# Changing a nanobody at the surface of a thioredoxin

An arginine sits on a loop of our target, a thioredoxin from Rikenellaceae, facing both an aspartate and another arginine on a designed nanobody. Around it lies a mix of hydrophobic and charged surface.

Target sequence: MSDFDGIIHSERLMLVDFYATWCGACKAMDPTLDRVALAMSDMVTIVRIDTSSASSRELVRRYNIVAVPTLMLFFRGECLWRDSGIVSFDRLRSVIRRNRAISRY

Starting nanobody: QVQLQESGGGLVQPGGSLRLSCAASGSISSIYAMGWYRQAPGKQREQVATIYGRDVKFYADSVKGRFTISRDNAKNTVYLQMNSLKPEDTAVYYCNAKRFGGGGGNLDSWGQGTQVTVSS

Co-folded model of the target and the binder:
Amino acid sequence: MSDFDGIIHSERLMLVDFYATWCGACKAMDPTLDRVALAMSDMVTIVRIDTSSASSRELVRRYNIVAVPTLMLFFRGECLWRDSGIVSFDRLRSVIRRNRAISRY
Amino acid sequence: QVQLQESGGGLVQPGGSLRLSCAASGSISSIYAMGWYRQAPGKQREQVATIYGRDVKFYADSVKGRFTISRDNAKNTVYLQMNSLKPEDTAVYYCNAKRFGGGGGNLDSWGQGTQVTVSS
């Protein structure tokens, strides 16, 4: 409840960024995520989860987050896509657009 | 840097209502979520309600159906309408903003807090 499940059961595509504060690759994703948020706000909503926080331990275990950053795309609770490491804007845009057509149902 | 200014707290009887406001100023262009947390004496701070992006809303189970979060996008202001208040809602309520940038650190900004007391 005060939890992730409510967020990912949204009628919006949810892009979830699992990151850690010590992680340089996660820092490198900041401009890309900002660009996605600005350019694609009508298609996707972004949430960032700090894996170094004690409050995230259950989520890290549940989704087997073994590397950061890990990006997951959810619609109505279902994970449609997942990737770890640095992901380009073009790849994120492609993934979001492809799954937007699906989410319209 | 983001500055958050809360208002609207106070003392209210059980069953009553309050509306909290929080205005964001400063480096607000990268804010991707705004919301409210609360902390009662001796307890850990807990998330109450958050708006992510345009309109994805999260509510803690303990407040669902009683509290409503809303946002004035033009003013970067978030509101928490609190109805049917109970003594267990007594806490300091903190406005929170989450933003991109700052290198993967905790980019949460917090207000100073506003006291809500529900008591007969």
């Amino acid at each position: 409840m005060s939890d992730f499940d409510g967020i990912i059961h949204s009628e919006r595509l949810m892009l979830v960024d699992f990151y850690a504060t010590w992680c340089g690759a996660c820092k490198a994703m900041d401009p890309t995520l900002d660009r996605v948020a600005l350019a694609m706000s009508d298609m996707v909503t972004i949430v960032r989860i700090d894996t170094s926080s004690a409050s995230s331990r259950e989520l890290v275990r549940r989704y087997n987050i073994v590397a950061v950053p890990t990006l997951m795309l959810f619609f109505r609770g279902e994970c449609l896509w997942r990737d770890s490491g640095i992901v380009s804007f073009d790849r994120l845009r492609s993934v979001i657009r492809r799954n937007r057509a699906i989410s319209r149902y | 840097q983001v500055q958050l200014q809360e208002s609207g707290g106070g003392l209210v009887q059980p069953g009553g209502s309050l509306r909290l406001s929080c205005a964001a100023s400063g480096s607000i262009s990268s804010i991707y979520a705004m919301g409210w947390y609360r902390q009662a004496p001796g307890k850990q701070r807990e998330q109450v309600a958050t708006i992510y992006g345009r309109d994805v809303k999260f509510y803690a189970d303990s407040v669902k159906g009683r509290f409503t979060i809303s946002r004035d996008n033009a003013k970067n202001t978030v509101y928490l309408q609190m109805n049917s208040l109970k003594p267990e809602d007594t806490a300091v309520y903190y406005c929170n903003a989450k933003r991109f940038g700052g290198g993967g650190g905790n980019l949460d900004s917090w207000g100073q807090g506003t006291q809500v007391t529900v008591s007969s």

Numbering runs sequentially along each chain, without an antibody numbering scheme. All structures and binding effects here are computed estimates that only experiments could confirm.

That arginine is the target's Arg12, and it faces the nanobody's CDR2 loop. CDR1 meets target Arg48, while CDR3 lies against the helix bearing target Asp30. Each design makes one change to the baseline, the best nanobody so far.

## Arg54Pro

How is predicted binding affected by Arg54Pro?

Result: Negatively, by a wide margin.

In CDR2, Arg54 rests against target Ser41 and Asp42, close to the like charge of target Arg12. Proline removes that potential repulsion, yet no reliable pose emerges. Lost packing or a constrained backbone could be responsible.

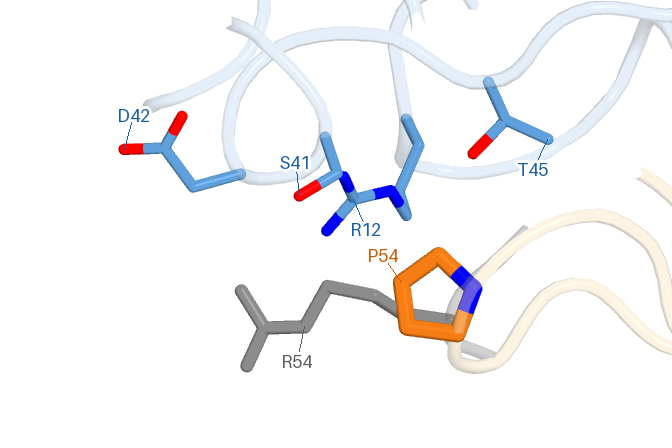
Arg54Pro beside target Arg12, Ser41, Asp42 and Thr45, with the old side chain gray, the new one orange and target residues blue. Throughout, dashed lines are the polar contacts of just the one model drawn; the text counts only contacts that most of the models share.

## Phe100Trp

Does Phe100Trp impair modelled binding?

Result: Yes, severely.

Phe100 in CDR3 nestles among target Leu33, Asp34, Ala37, Ile46 and Arg48. With tryptophan, the complex has no dependable arrangement. This largely hydrophobic patch may fit a single ring too closely to accept a double one.

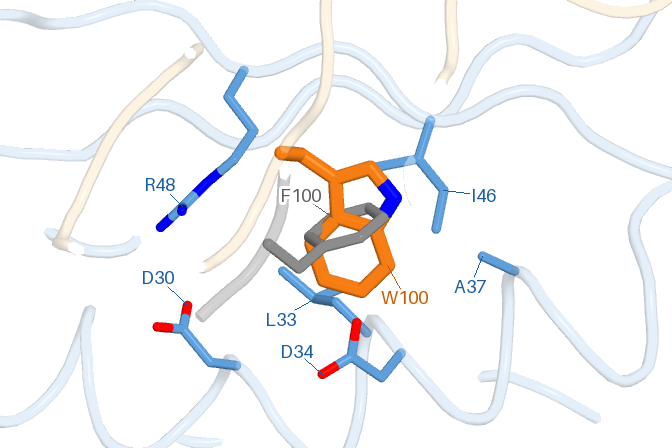
Phe100Trp with target Asp30, Leu33, Asp34, Ala37, Ile46 and Arg48.

## Gly53Gln

Is predicted binding enhanced by Gly53Gln?

Result: No, it is greatly diminished.

Gly53 in CDR2 only grazes target Thr45, and the glutamine variant cannot be placed with confidence. There may be no room for the side chain, or the turn may need glycine's backbone freedom.

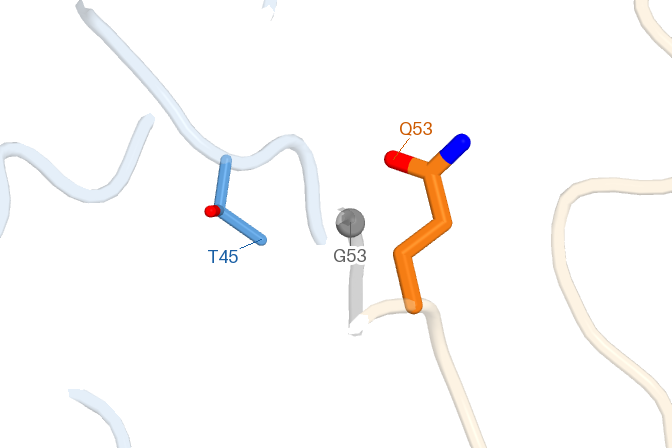
Gly53Gln near target Thr45.

## Tyr59Asp

Should we expect Tyr59Asp to bind worse than the baseline?

Result: Yes, it is predicted to be far worse.

Tyr59, at the end of CDR2, makes no lasting contact with the target, so contacts cannot explain why aspartate leaves the pose uncertain. The ring may support the nanobody's own structure.

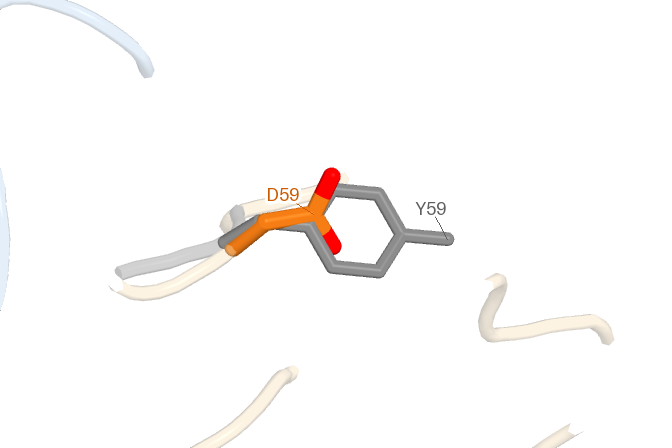
Tyr59Asp, with no target residue near enough to draw.

## Arg54Tyr

Does Arg54Tyr help, hurt or make no difference in the model?

Result: It hurts badly.

Like proline, tyrosine removes the charge near target Arg12 and yields no trustworthy pose. Arginine's flexible, positive side chain may suit target Ser41 and acidic Asp42 well enough to outweigh any repulsion.

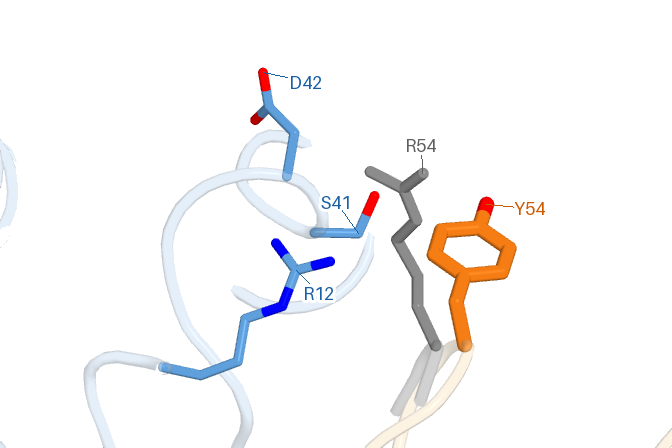
Arg54Tyr laid onto the earlier design's pose, with target Arg12, Ser41 and Asp42.

## Asp55Glu

Would Asp55Glu leave predicted binding unaffected?

Result: No, it would drop sharply.

Asp55 in CDR2 forms a salt bridge with target Arg12. Glutamate has the same charge and one more carbon, but the modelled complex becomes unreliable. Charge alone does not seem to be enough here.

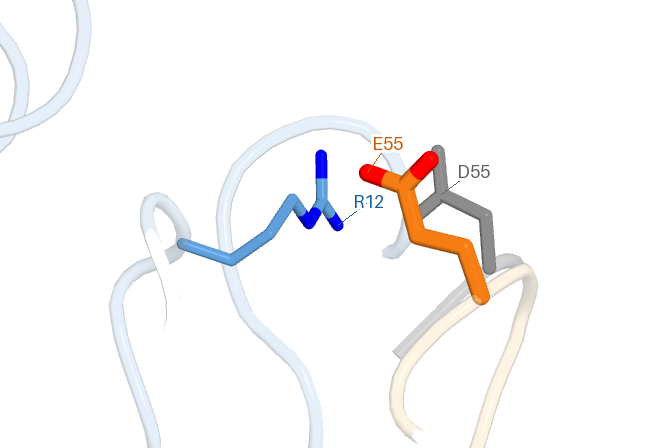
Asp55Glu beside target Arg12.

## Tyr52Ser

What does Tyr52Ser do to computed binding?

Result: It weakens it considerably.

Tyr52 in CDR2 covers the hydrophobic target residues Ile7 and Val47. With serine, no convincing pose is found, probably because a small polar group cannot replace the ring's broad surface. The starting nanobody remains the baseline.

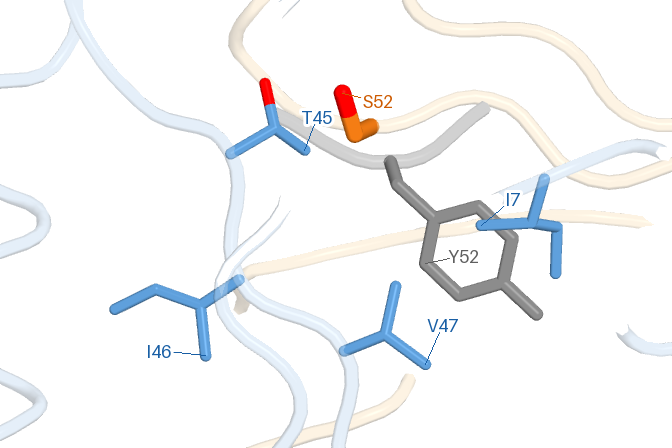
Tyr52Ser laid onto the earlier design's pose, with target Ile7, Thr45, Ile46 and Val47.

## Tyr32Trp

Is Tyr32Trp expected to impair binding?

Result: No, predicted binding improves greatly.

Tyr32 in CDR1 lies against target Arg48. Tryptophan keeps that contact and also reaches target Val47, suggesting that its larger ring covers more of this strand.

CDR2 contacts shift too: Tyr52 gains a hydrogen bond to target Asp3, and Val56 picks up target Ile7 as Phe58 loses it. Trp32 joins the baseline.

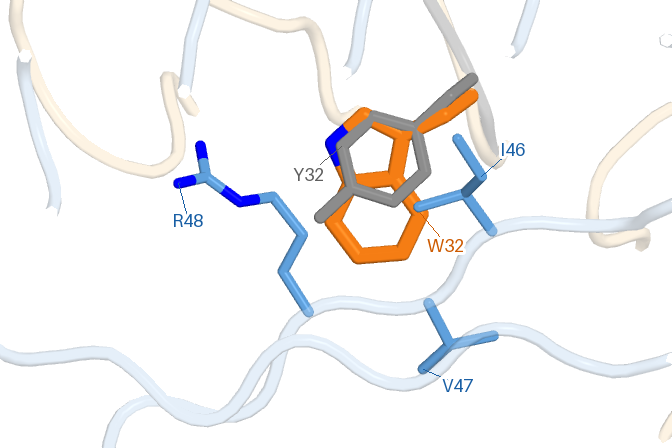
Tyr32Trp with target Ile46, Val47 and Arg48.

## Gly104Asn

Does Gly104Asn enhance modelled binding?

Result: Yes, it does.

Gly104 in CDR3 hydrogen-bonds to target Asp30 through its backbone, and asparagine does the same, so the contacts do not account for the gain. Asparagine tolerates many of the turn shapes that glycine adopts and may steady the loop. Asn104 is carried forward alongside Trp32.

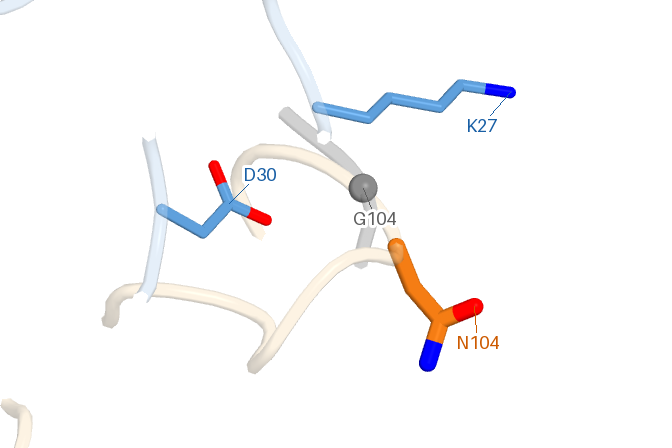
Gly104Asn near target Lys27 and Asp30.

## Asp55Glu with Trp32 and Asn104

On this updated baseline, should Asp55Glu bind worse?

Result: Yes, far worse according to the prediction.

Glutamate preserves aspartate's salt bridge to target Arg12 and also packs against that residue. However, the neighboring Arg54 loses contact with target Asp42. The extra length may nudge the loop out of place even though the charges still pair.

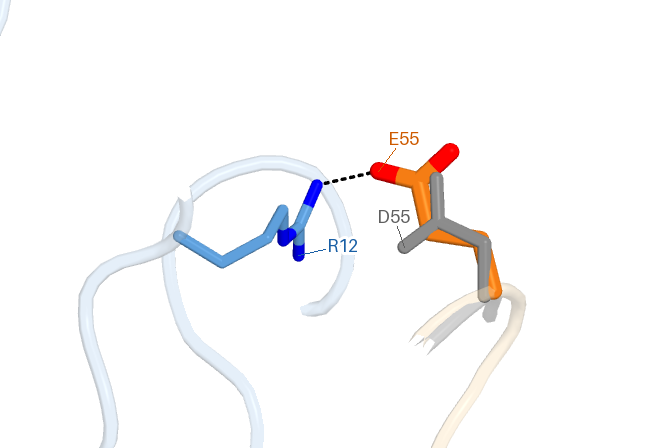
Asp55Glu on the updated baseline, with target Arg12.

## Phe58Leu

Is Phe58Leu predicted to be helpful, harmful or neutral?

Result: Neutral.

Phe58 in CDR2 leans on target Asp3. Leucine touches both Asp3 and Ile7, and the backbone of Gly102 in CDR3 gains a hydrogen bond to target Asp30. These additions bring no clear benefit, though the aromatic ring appears dispensable. The baseline keeps Phe58.

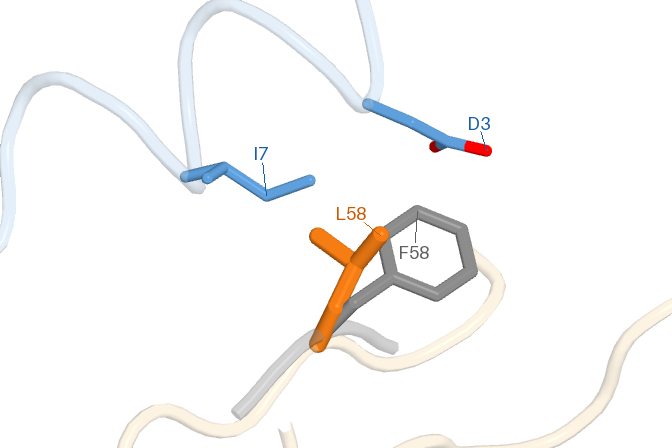
Phe58Leu with target Asp3 and Ile7.

## Asp55Ala

Is it true that Asp55Ala leaves computed binding as it was?

Result: No, it falls steeply.

Alanine gives up the salt bridge to target Arg12 and makes no consistent contact of its own. Elsewhere, Arg54 loses target Asp42, Val56 loses target Ser10, and Ser30 in CDR1 loses a hydrogen bond to target Asp34. Together with the glutamate designs, this suggests that both charge and length matter.

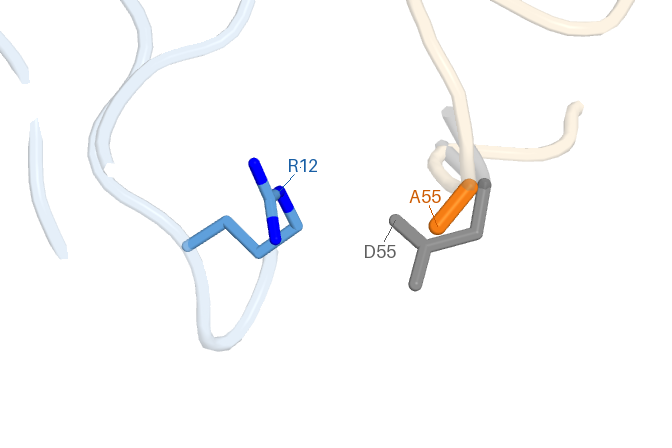
Asp55Ala beside target Arg12.

## Asn104Ile

How does predicted binding respond to Asn104Ile?

Result: It gets weaker.

Isoleucine retains the backbone hydrogen bond to target Asp30, and framework Lys64 even gains a salt bridge to target Asp3. The contacts therefore leave the decline unexplained. A branched hydrophobic residue may suit this turn less well than asparagine, which stays.

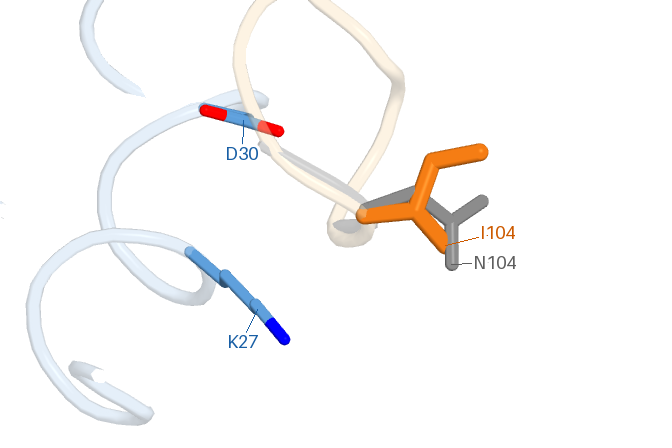
Asn104Ile near target Lys27 and Asp30.

## Gly102Phe

Does Gly102Phe impair binding in the model?

Result: Yes, it is impaired.

Gly102 in CDR3 just brushes target Asp30 and Pro31. Phenylalanine packs against target Pro31 and Asp34, and its backbone hydrogen-bonds to Asp30. But Asn104 loses its own bond to Asp30, and Asn106 loses contact with target Tyr19. The ring seems to gain its contacts at the expense of the rest of the loop.

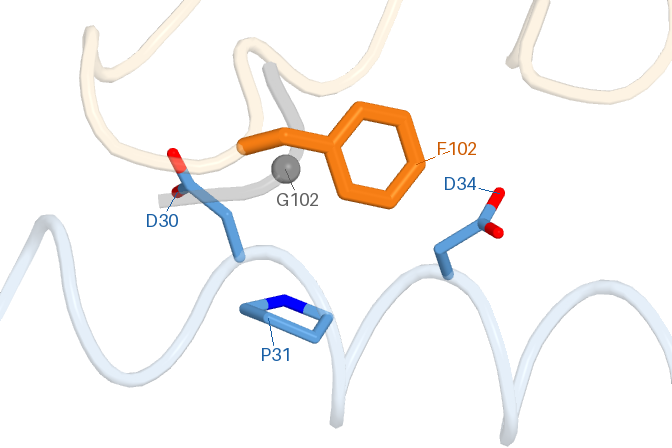
Gly102Phe with target Asp30, Pro31 and Asp34.

## Phe58Ala

Is binding expected to be enhanced by Phe58Ala?

Result: Yes, the prediction improves.

Where phenylalanine meets target Asp3, alanine contacts target Ile7 instead. Framework Gln47 now hydrogen-bonds to target Ser2, Tyr52 reaches target Met1, and Lys64 forms a salt bridge with target Asp3.

Leucine also reached Ile7 without a clear gain, so the likelier explanation is that alanine leaves room for the target's N-terminus to settle against the nanobody. Ala58 enters the baseline.

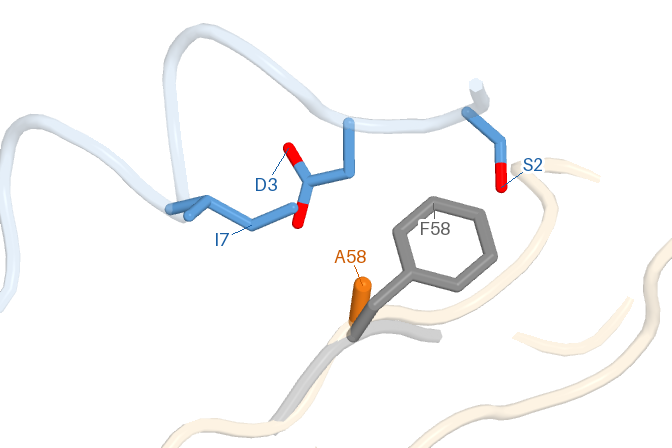
Phe58Ala with target Ser2, Asp3 and Ile7.

## Gly105Tyr

Should the Gly105Tyr variant bind worse than the baseline?

Result: Yes, its predicted binding is much worse.

The backbone of Gly105 in CDR3 hydrogen-bonds to target Asp30. Tyrosine loses that bond and only skims target Lys27, while Gly103 also lets go of Asp30. The bulky residue probably distorts the turn around this aspartate, and Gly105 stays.

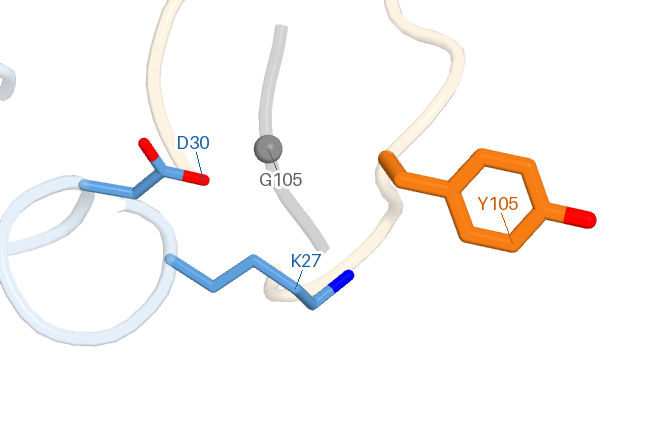
Gly105Tyr near target Lys27 and Asp30.

## The resulting nanobody

The best design combines Tyr32Trp, Gly104Asn and Phe58Ala. It is predicted to bind far better than the starting nanobody, with a confidently modelled interface.

Final sequence: QVQLQESGGGLVQPGGSLRLSCAASGSISSIWAMGWYRQAPGKQREQVATIYGRDVKAYADSVKGRFTISRDNAKNTVYLQMNSLKPEDTAVYYCNAKRFGGGNGNLDSWGQGTQVTVSS

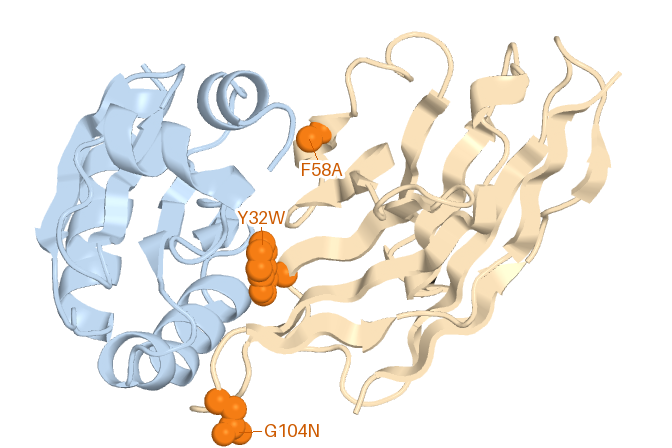
The final complex, with the target pale blue, the nanobody pale orange and side chains that differ from the start shown as orange spheres.

## What this target wants from a binder

The predictions favor aromatic side chains matched to the space available: Trp32 over target Val47 and Arg48, Tyr52 over target Ile7 and Val47, and Phe100 in the patch around target Leu33, Ala37 and Ile46. Position 58 does best with a small residue, apparently making way for the target's N-terminus.

Target Arg12 favors the short acid Asp55 as its partner, with Arg54 retained next door against target Ser41 and Asp42. Target Asp30 favors backbone hydrogen bonds from a glycine-rich CDR3, with asparagine at position 104.

The models argue against large rings at binder positions 102 and 105, isoleucine at 104, a larger ring at 100, serine at 52, and lengthening or neutralizing Asp55. They also favor keeping Gly53 and Tyr59, even though these have little or no contact with the target.